# Fitting a nanobody to a greasy surface dotted with acids

The target, a bacterial protein with an Activator of Hsp90 ATPase homologue 1/2-like C-terminal domain, posed a problem of mixed chemistry. Its binding site set methionines, prolines and aromatic rings among aspartates and glutamates. Oily groups favor being buried, while charged ones resist giving up their water, and a binder had to accommodate both.

All structures and binding effects here are computed rather than measured, and they could be mistaken.

The target sequence, possibly just one domain of the protein: MKGNLQFDFLVDKDNNTLTIVREFNAERQLVWDCYTKLEFLDKWFAPKPFTTKTKSMDFKNGGHWHYAMIDPEGPEYWGYTEYYDVNPIDYYRSIDSFCDSEGTINQELPTANWKVTFTDKGENAIVTTVVSYDSLNELEAVINMGMEEGMLSTLEKLDELLVALKK

The starting nanobody: DVQLVESGGGLVQPGGSLRLSCAASESTSIILVMAWYRQGPGEQRELVAVISWHRGPGYADSVKGRFTISRDNAKNMVYLLMSNLRPEDTAVYYCNRNGYGPWGQGTQVTVSS

In silico complex, binder last:
Amino acid sequence: MKGNLQFDFLVDKDNNTLTIVREFNAERQLVWDCYTKLEFLDKWFAPKPFTTKTKSMDFKNGGHWHYAMIDPEGPEYWGYTEYYDVNPIDYYRSIDSFCDSEGTINQELPTANWKVTFTDKGENAIVTTVVSYDSLNELEAVINMGMEEGMLSTLEKLDELLVALKK
Amino acid sequence: DVQLVESGGGLVQPGGSLRLSCAASESTSIILVMAWYRQGPGEQRELVAVISWHRGPGYADSVKGRFTISRDNAKNMVYLLMSNLRPEDTAVYYCNRNGYGPWGQGTQVTVSS
């Protein structure tokens, strides 16, 4: 079953979007929980070798997720996610910003707009993630920074978590 | 530890261009954030540009439209293309992972009329 799991990384330069389609060997509710609860996000969200540390989270319309990706050498890379258009187990939207450890968003730095959609495929789930950028230059910059490799790494950690949770 | 080595600085006339390079000692790794900082005479080190793996590049207001940060993933290199340089851009330029030490020696950029 793992060898047949869908993964697509699709670039739309006309609309400045990335679309990631990823099939998981787990039910949609469990995958939804892994995306929306801090105790699960802390286990998979950062690509290897980084880890995730949540400072605070309130998953709802107008809620937030204040987190860091932790470098094994010590550096902390803080982010602030603001949730909107939350439709439980179906989809949500968010804006992801650079911030400091106190949650102060850096207004001079760019944001990313995310839509995360969860659908059924038999006993499996598909997560479709659309990331929108303000310009082609921003899109190309994240591709050249290794967005696809980073996403592969974090989603493989989620596969591992899902195996552990189903036992 | 990954060591970061800056290069490409030099003396340039106002209005000129330079491309700074940042080389990592490790050949491959996922880099979440890389940034360029600068420190002018008697000043504190300030953020100039940042690039991340999932958010687009960002710039200090003083350099927007003149500087471009980019990554060559295949060569594990980060660049700062500086154009339309001004005397106030004179500084030692450093690359770093989000302000975490240790800092490299930096590369001197001098813009003189």
């Amino acid at each position: 079953m793992k060898g047949n799991l869908q993964f697509d990384f699709l670039v739309d330069k006309d609309n400045n979007t990335l679309t990631i389609v990823r099939e998981f060997n787990a039910e949609r509710q469990l995958v939804w929980d892994c995306y929306t609860k801090l105790e699960f996000l802390d286990k998979w969200f950062a690509p290897k070798p980084f880890t995730t540390k949540t400072k605070s989270m309130d998953f709802k319309n107008g809620g937030h997720w204040h987190y860091a990706m932790i470098d094994p050498e010590g550096p902390e890379y803080w982010g602030y996610t603001e949730y909107y258009d939350v439709n439980p187990i179906d989809y949500y939207r968010s804006i992801d910003s650079f911030c400091d450890s106190e949650g102060t968003i850096n207004q001079e730095l760019p944001t990313a707009n995310w839509k995360v959609t969860f659908t059924d495929k038999g006993e499996n789930a598909i997560v479709t993630t659309v990331v929108s950028y303000d310009s082609l230059n921003e899109l190309e910059a994240v591709i050249n920074m290794g967005m696809e490799e980073g996403m592969l790494s974090t989603l493989e950690k989620l596969d591992e978590l899902l195996v552990a949770l189903k036992k | 530890d990954v060591q970061l080595v800056e290069s490409g600085g030099g003396l340039v006339q106002p209005g000129g261009s330079l491309r700074l390079s940042c080389a990592a000692s490790e050949s491959t790794s996922i880099i979440l954030v890389m940034a360029w900082y600068r420190q002018g005479p008697g000043e504190q080190r300030e953020l100039v540009a940042v690039i991340s793996w999932h958010r687009g590049p960002g710039y200090a207001d003083s350099v927007k439209g003149r500087f471009t940060i980019s990554r060559d993933n295949a060569k594990n290199m980060v660049y700062l293309l500086m154009s339309n340089l001004r005397p106030e851009d004179t500084a030692v330029y450093y690359c770093n992972r989000n302000g975490y030490g240790p800092w490299g020696q930096g590369t001197q950029v001098t813009v003189s009329s």

Residues are numbered sequentially along each chain, without an antibody numbering scheme. Each design made one edit to the reference, meaning the best design up to that point.

## CDR1 and the neighboring W53

The first design changed I to N at position 30, in the binder's CDR1, and the predicted result was much weaker binding. I30 had rested against the target's loop residues P47 and F50, whereas asparagine only grazed F50. The binder's I31 also left the target's M145, and its V2 lost a backbone hydrogen bond to the target's E73. A small polar amide was probably a poor partner for two nonpolar rings.

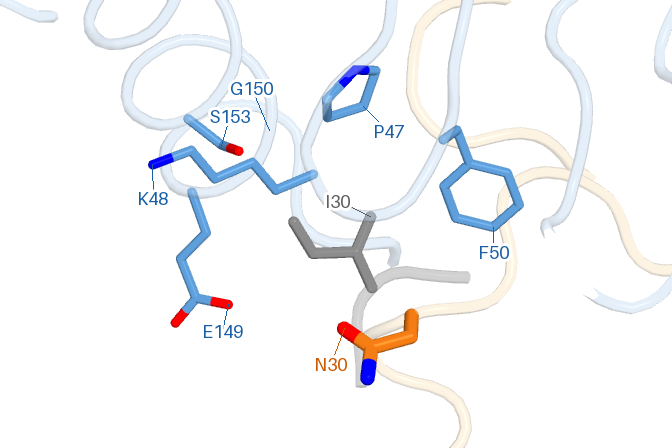
I to N at position 30 near the target's P47 and F50, with the old side chain gray, the new one orange and target residues blue. The close-ups each come from a single predicted structure, whose polar contacts are dashed; the text goes by what most predictions agree on, which may be fewer bonds.

W to F at position 53, in CDR2, was predicted to reduce affinity compared with the reference. The tryptophan had touched the target's P47, M69, M147, G150 and M151. Phenylalanine kept these contacts except for M151, and the binder's V2 again lost its hydrogen bond. The smaller ring seemed to leave part of a methionine-rich pocket unfilled.

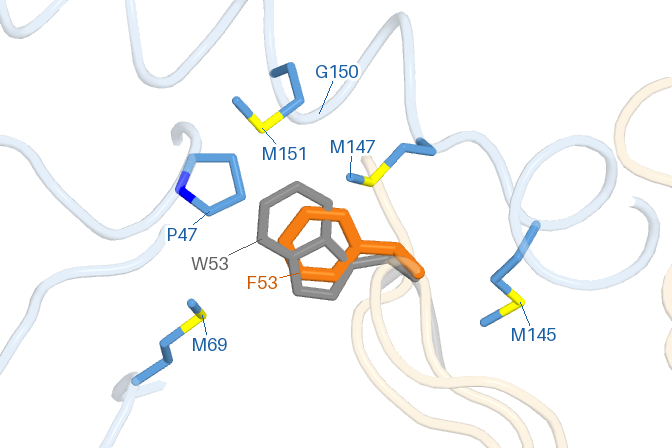
W to F at position 53, with the target's P47, M69, M147, G150 and M151.

When the binder carried L to F at position 32, back in CDR1, its expected affinity fell sharply. L32 had nestled among the target's P47, F50, M69 and Y77. The variant could not be docked with confidence, so its contacts offered no explanation, though a rigid ring may have been too bulky there.

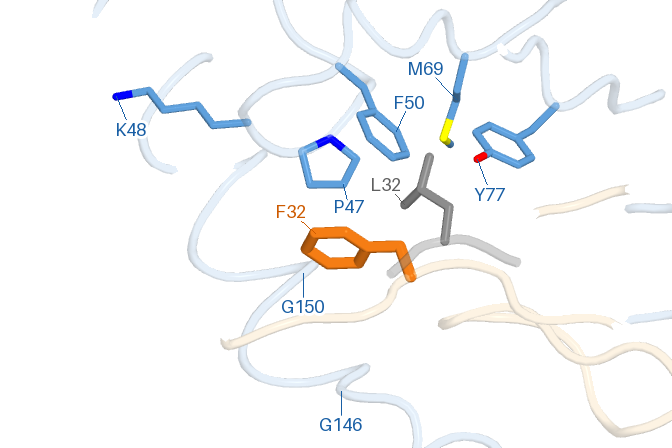
L to F at position 32, with the target's P47, F50, M69 and Y77.

For I to F at position 30, predicted binding was higher. Phenylalanine kept isoleucine's contacts with the target's P47 and F50 and extended to G146, E149 and G150. Glycines leave backbone exposed, which plausibly gave the flat ring a surface to lie on. The binder's V2 lost its hydrogen bond here too, suggesting that bond was dispensable. This design became the reference.

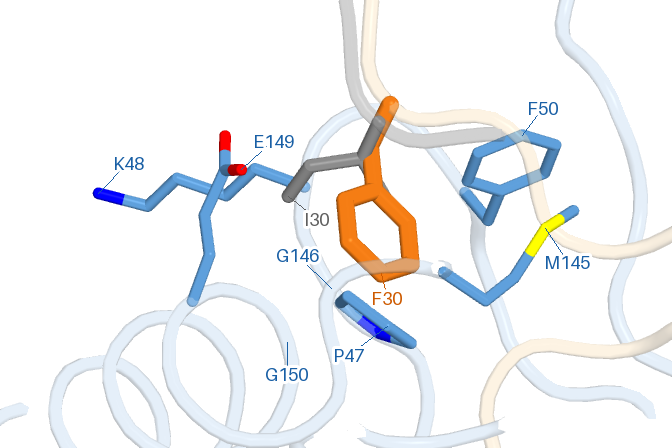
I to F at position 30, with the target's P47, F50, G146, E149 and G150.

Next came I to D at position 31, and the prediction was a large loss of binding. Isoleucine had leaned on the target's M145, which aspartate scarcely reached. The binder's M34 picked up a contact with M145, but its R97, in CDR3, lost salt bridges to the target's D71 and E73. A charge beside methionine was likely unfavorable, and the broken bridges hinted at a wider shift.

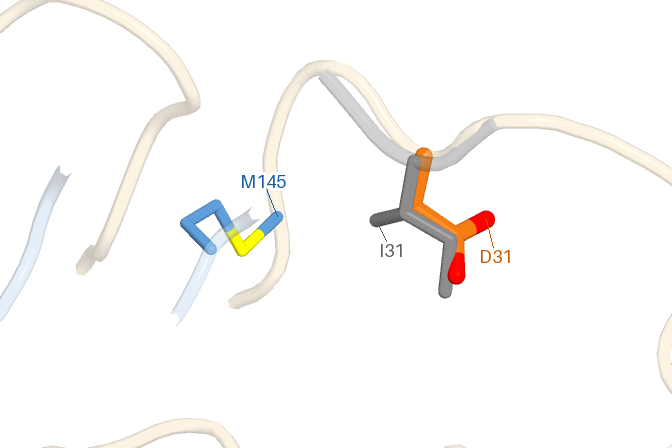
I to D at position 31, beside the target's M145.

L to F at position 32, now made on the reference containing F30, was predicted to cut affinity severely. This time the ring met the same target residues as leucine: P47, F50, M69 and Y77. However, the binder's F30 lost contact with the target's F50, G146 and E149. The extra bulk apparently displaced a neighbor while gaining no new partners, a crowding that would fit the earlier F32 result too.

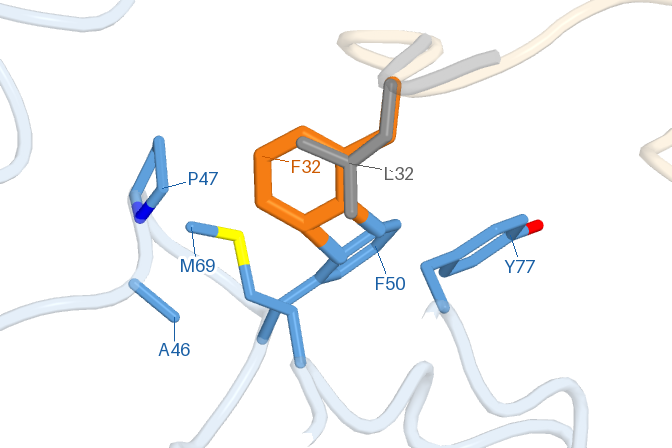
L to F at position 32 in the F30 design, with the target's P47, F50, M69 and Y77.

With F to W at position 30, modelled affinity dropped steeply. Tryptophan gave up all of phenylalanine's contacts, from the target's P47 and F50 to G150, and settled against S153 instead. The position seemed to want a nonpolar group of limited size: isoleucine fitted, phenylalanine covered more, and the double ring overshot.

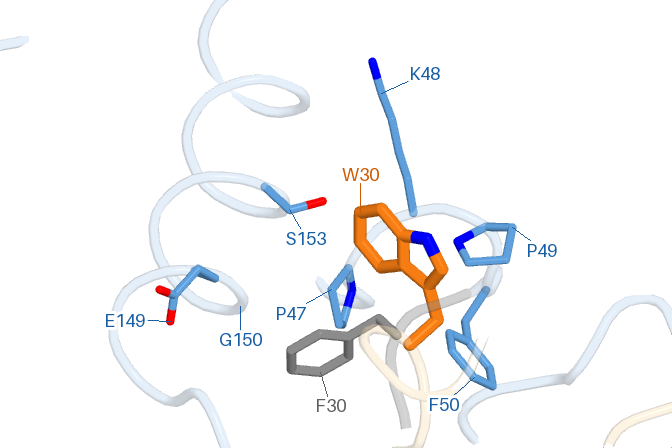
F to W at position 30, with the target's P47, F50, E149, G150 and S153.

## The middle of CDR2

For H to L at position 54, computed binding was stronger. Histidine had hydrogen bonded to the target's D96 and pressed against W114 and M147. Leucine gave up the D96 bond but kept that packing, along with a backbone hydrogen bond to the target's Y133. In such oily surroundings, histidine's polar bond may not have repaid the cost of stripping water from its ring. L54 joined F30 in the reference.

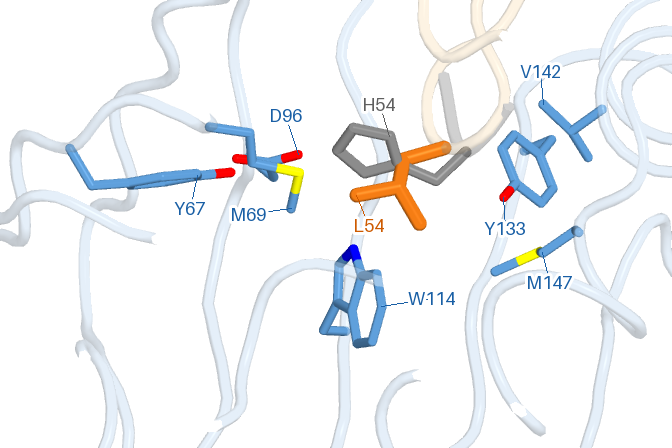
H to L at position 54, with the target's D96, W114, Y133 and M147.

Another design changed G to D at position 56, and the predicted verdict was far weaker binding. Glycine had only brushed the target's F98, P110, Y133, E138 and V142. No reliable binding arrangement emerged for the variant, so any cause is conjecture: tight space, perhaps worsened by placing an acid near the target's E138.

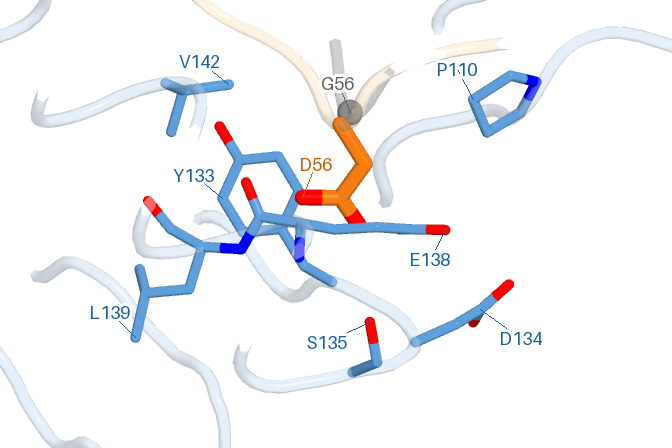
G to D at position 56, laid onto the earlier design's pose, with the target's P110, Y133, E138 and V142.

G to L at position 56 was predicted to reduce affinity greatly against the reference. Leucine made fuller contact than glycine with the target's P110, Y133, E138 and V142. Yet the binder's F30, V50 and I51 pulled away from the target's G146, F98 and A141, respectively. With both an acidic and an oily replacement faring badly, the loop probably relied on glycine's small size or backbone flexibility.

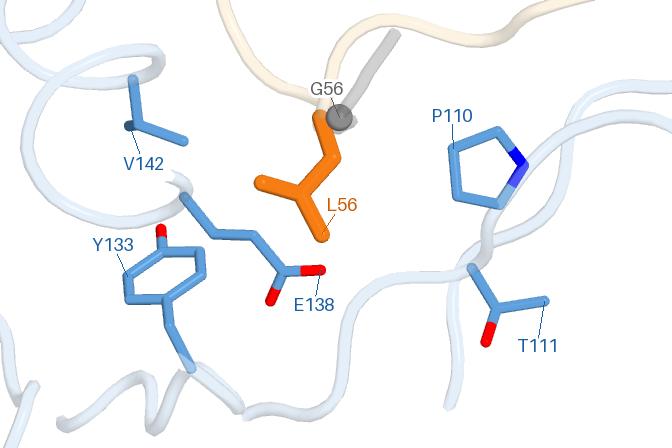
G to L at position 56, with the target's P110, Y133, E138 and V142.

Given R to K at position 55, the binder's expected affinity held about steady. Lysine kept the salt bridge to the target's D96 and the packing on S97 and F98, and added a contact with T111. It lost arginine's hydrogen bonds to the target's Y67 and S97 backbone. A positive charge on a long chain appeared to matter more than those bonds. The reference kept R55.

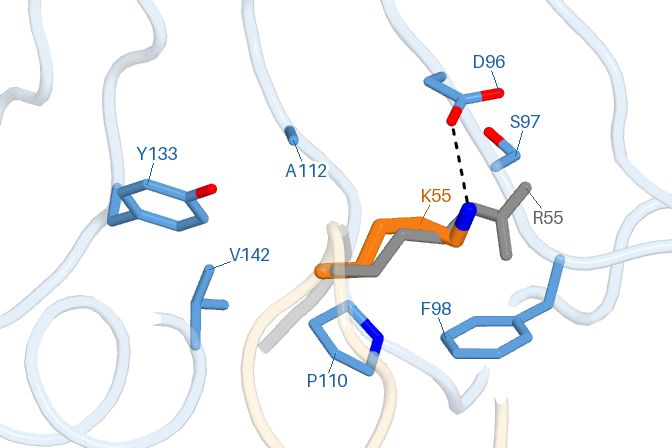
R to K at position 55, with the target's D96, S97 and F98.

## The flanks of CDR2

For G to N at position 58, predicted binding was much lower. Glycine had skimmed the target's L109 and P110. Asparagine sat against L109, while the binder's V50 lost the target's F98. Pressing an amide onto leucine probably offered little and may have nudged the loop out of place.

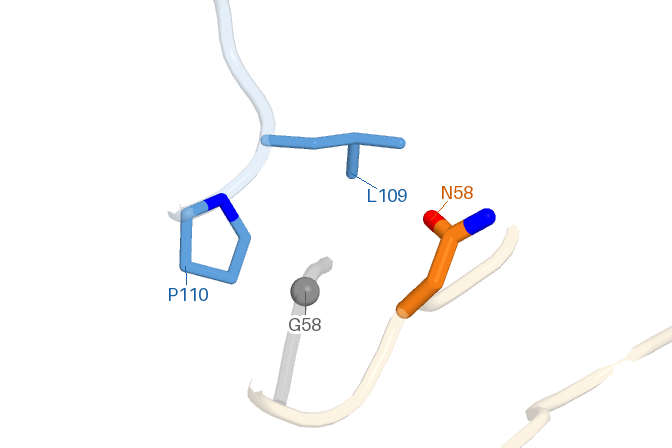
G to N at position 58, beside the target's L109 and P110.

Then came P to D at position 57, and the prediction was tighter binding. Proline had lain against the target's helical E138 and A141. Aspartate touched N137 and A141 and hydrogen bonded to the E138 backbone, despite the like charge nearby. The binder's framework residues L47 and D61 gained contacts with the target's L109 and E108, while its R55 lost the bond to the target's S97 backbone. The new bond and a resettled loop may have outweighed the repulsion. D57 was carried into the reference.

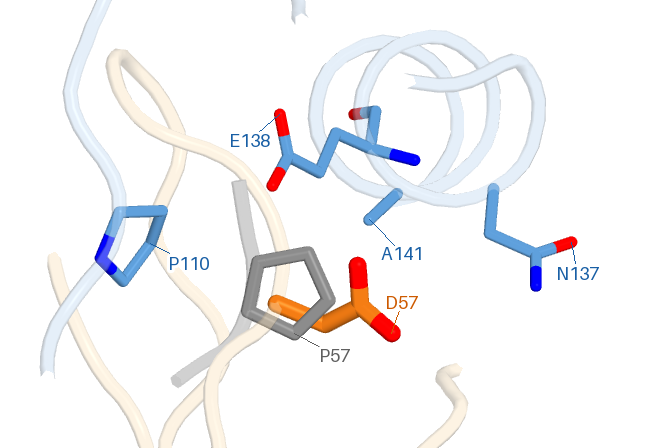
P to D at position 57, with the target's N137, E138 and A141.

D to Y at position 57 was predicted to weaken affinity relative to that reference. Tyrosine covered the target's N137, E138 and A141 and removed the like-charge pairing, but lacked the bond to the E138 backbone. The binder's D61 left the target's E108, and its R71 traded contact with the target's N144 for a hydrogen bond to the M145 backbone. Aspartate's specific bond seemed worth more here than a ring's bulk.

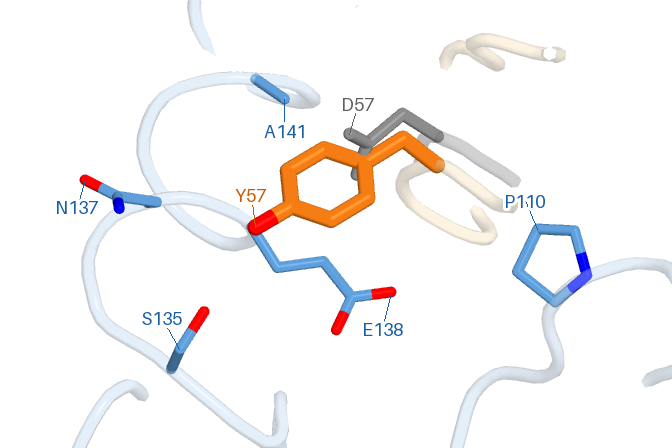
D to Y at position 57, with the target's N137, E138 and A141.

When the binder carried V to W at position 50, its modelled affinity fell. Tryptophan reached only the target residues valine already had, F98 and L109, while the binder's L47 and D61 lost the target's L109 and E108. The larger side chain may have propped the framework away.

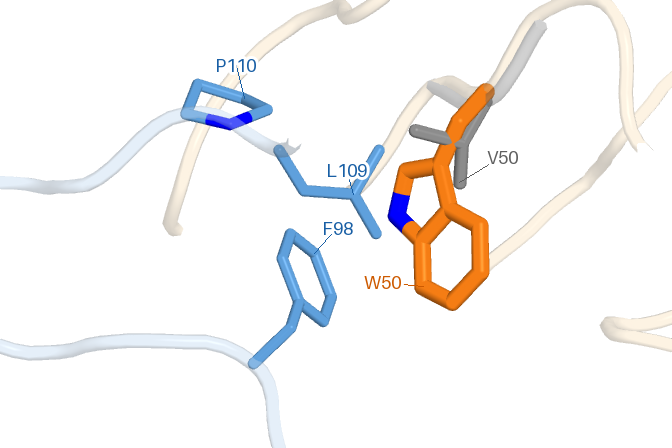
V to W at position 50, with the target's F98, L109 and P110.

## What this target wants from a binder

The best design combined three edits: I to F at position 30, H to L at 54, and P to D at 57. It was predicted to bind far better than the starting nanobody, with a confidently modelled interface.

Its sequence: DVQLVESGGGLVQPGGSLRLSCAASESTSFILVMAWYRQGPGEQRELVAVISWLRGDGYADSVKGRFTISRDNAKNMVYLLMSNLRPEDTAVYYCNRNGYGPWGQGTQVTVSS

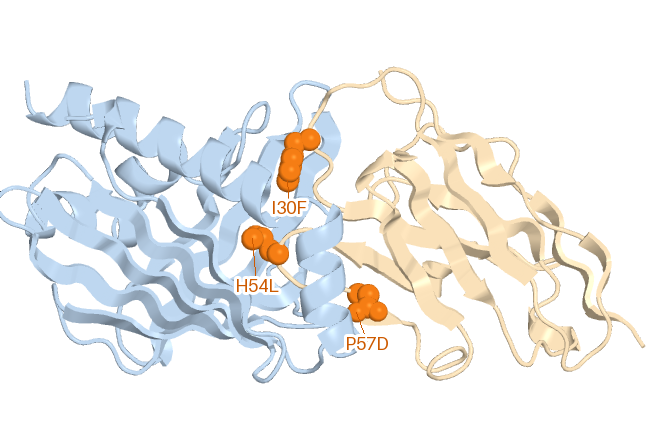
The final complex, with the target pale blue, the binder pale orange and the side chains that differ from the start shown as orange spheres.

The predictions favored a nonpolar core with each side chain sized to its space. On the binder, that meant F30 across the target's P47 and G150, L32 between the target's F50 and Y77, W53 reaching the target's M151, and L54 against the target's W114 and M147. Isoleucine was preferred to aspartate at binder position 31, and valine to tryptophan at 50.

Polar groups were favored where they had specific partners: arginine or lysine at binder position 55 for the target's D96, and aspartate at 57 for the target's E138 backbone. The binder's R97 paired with the target's D71 and E73, though it was never edited.

The predictions argued against polar replacements at binder positions 30 and 31, oversized rings at 30, 32 and 50, a smaller ring at 53, and replacing the glycines at 56 and 58. Added bulk was favored only where it found new surface without dislodging its neighbors.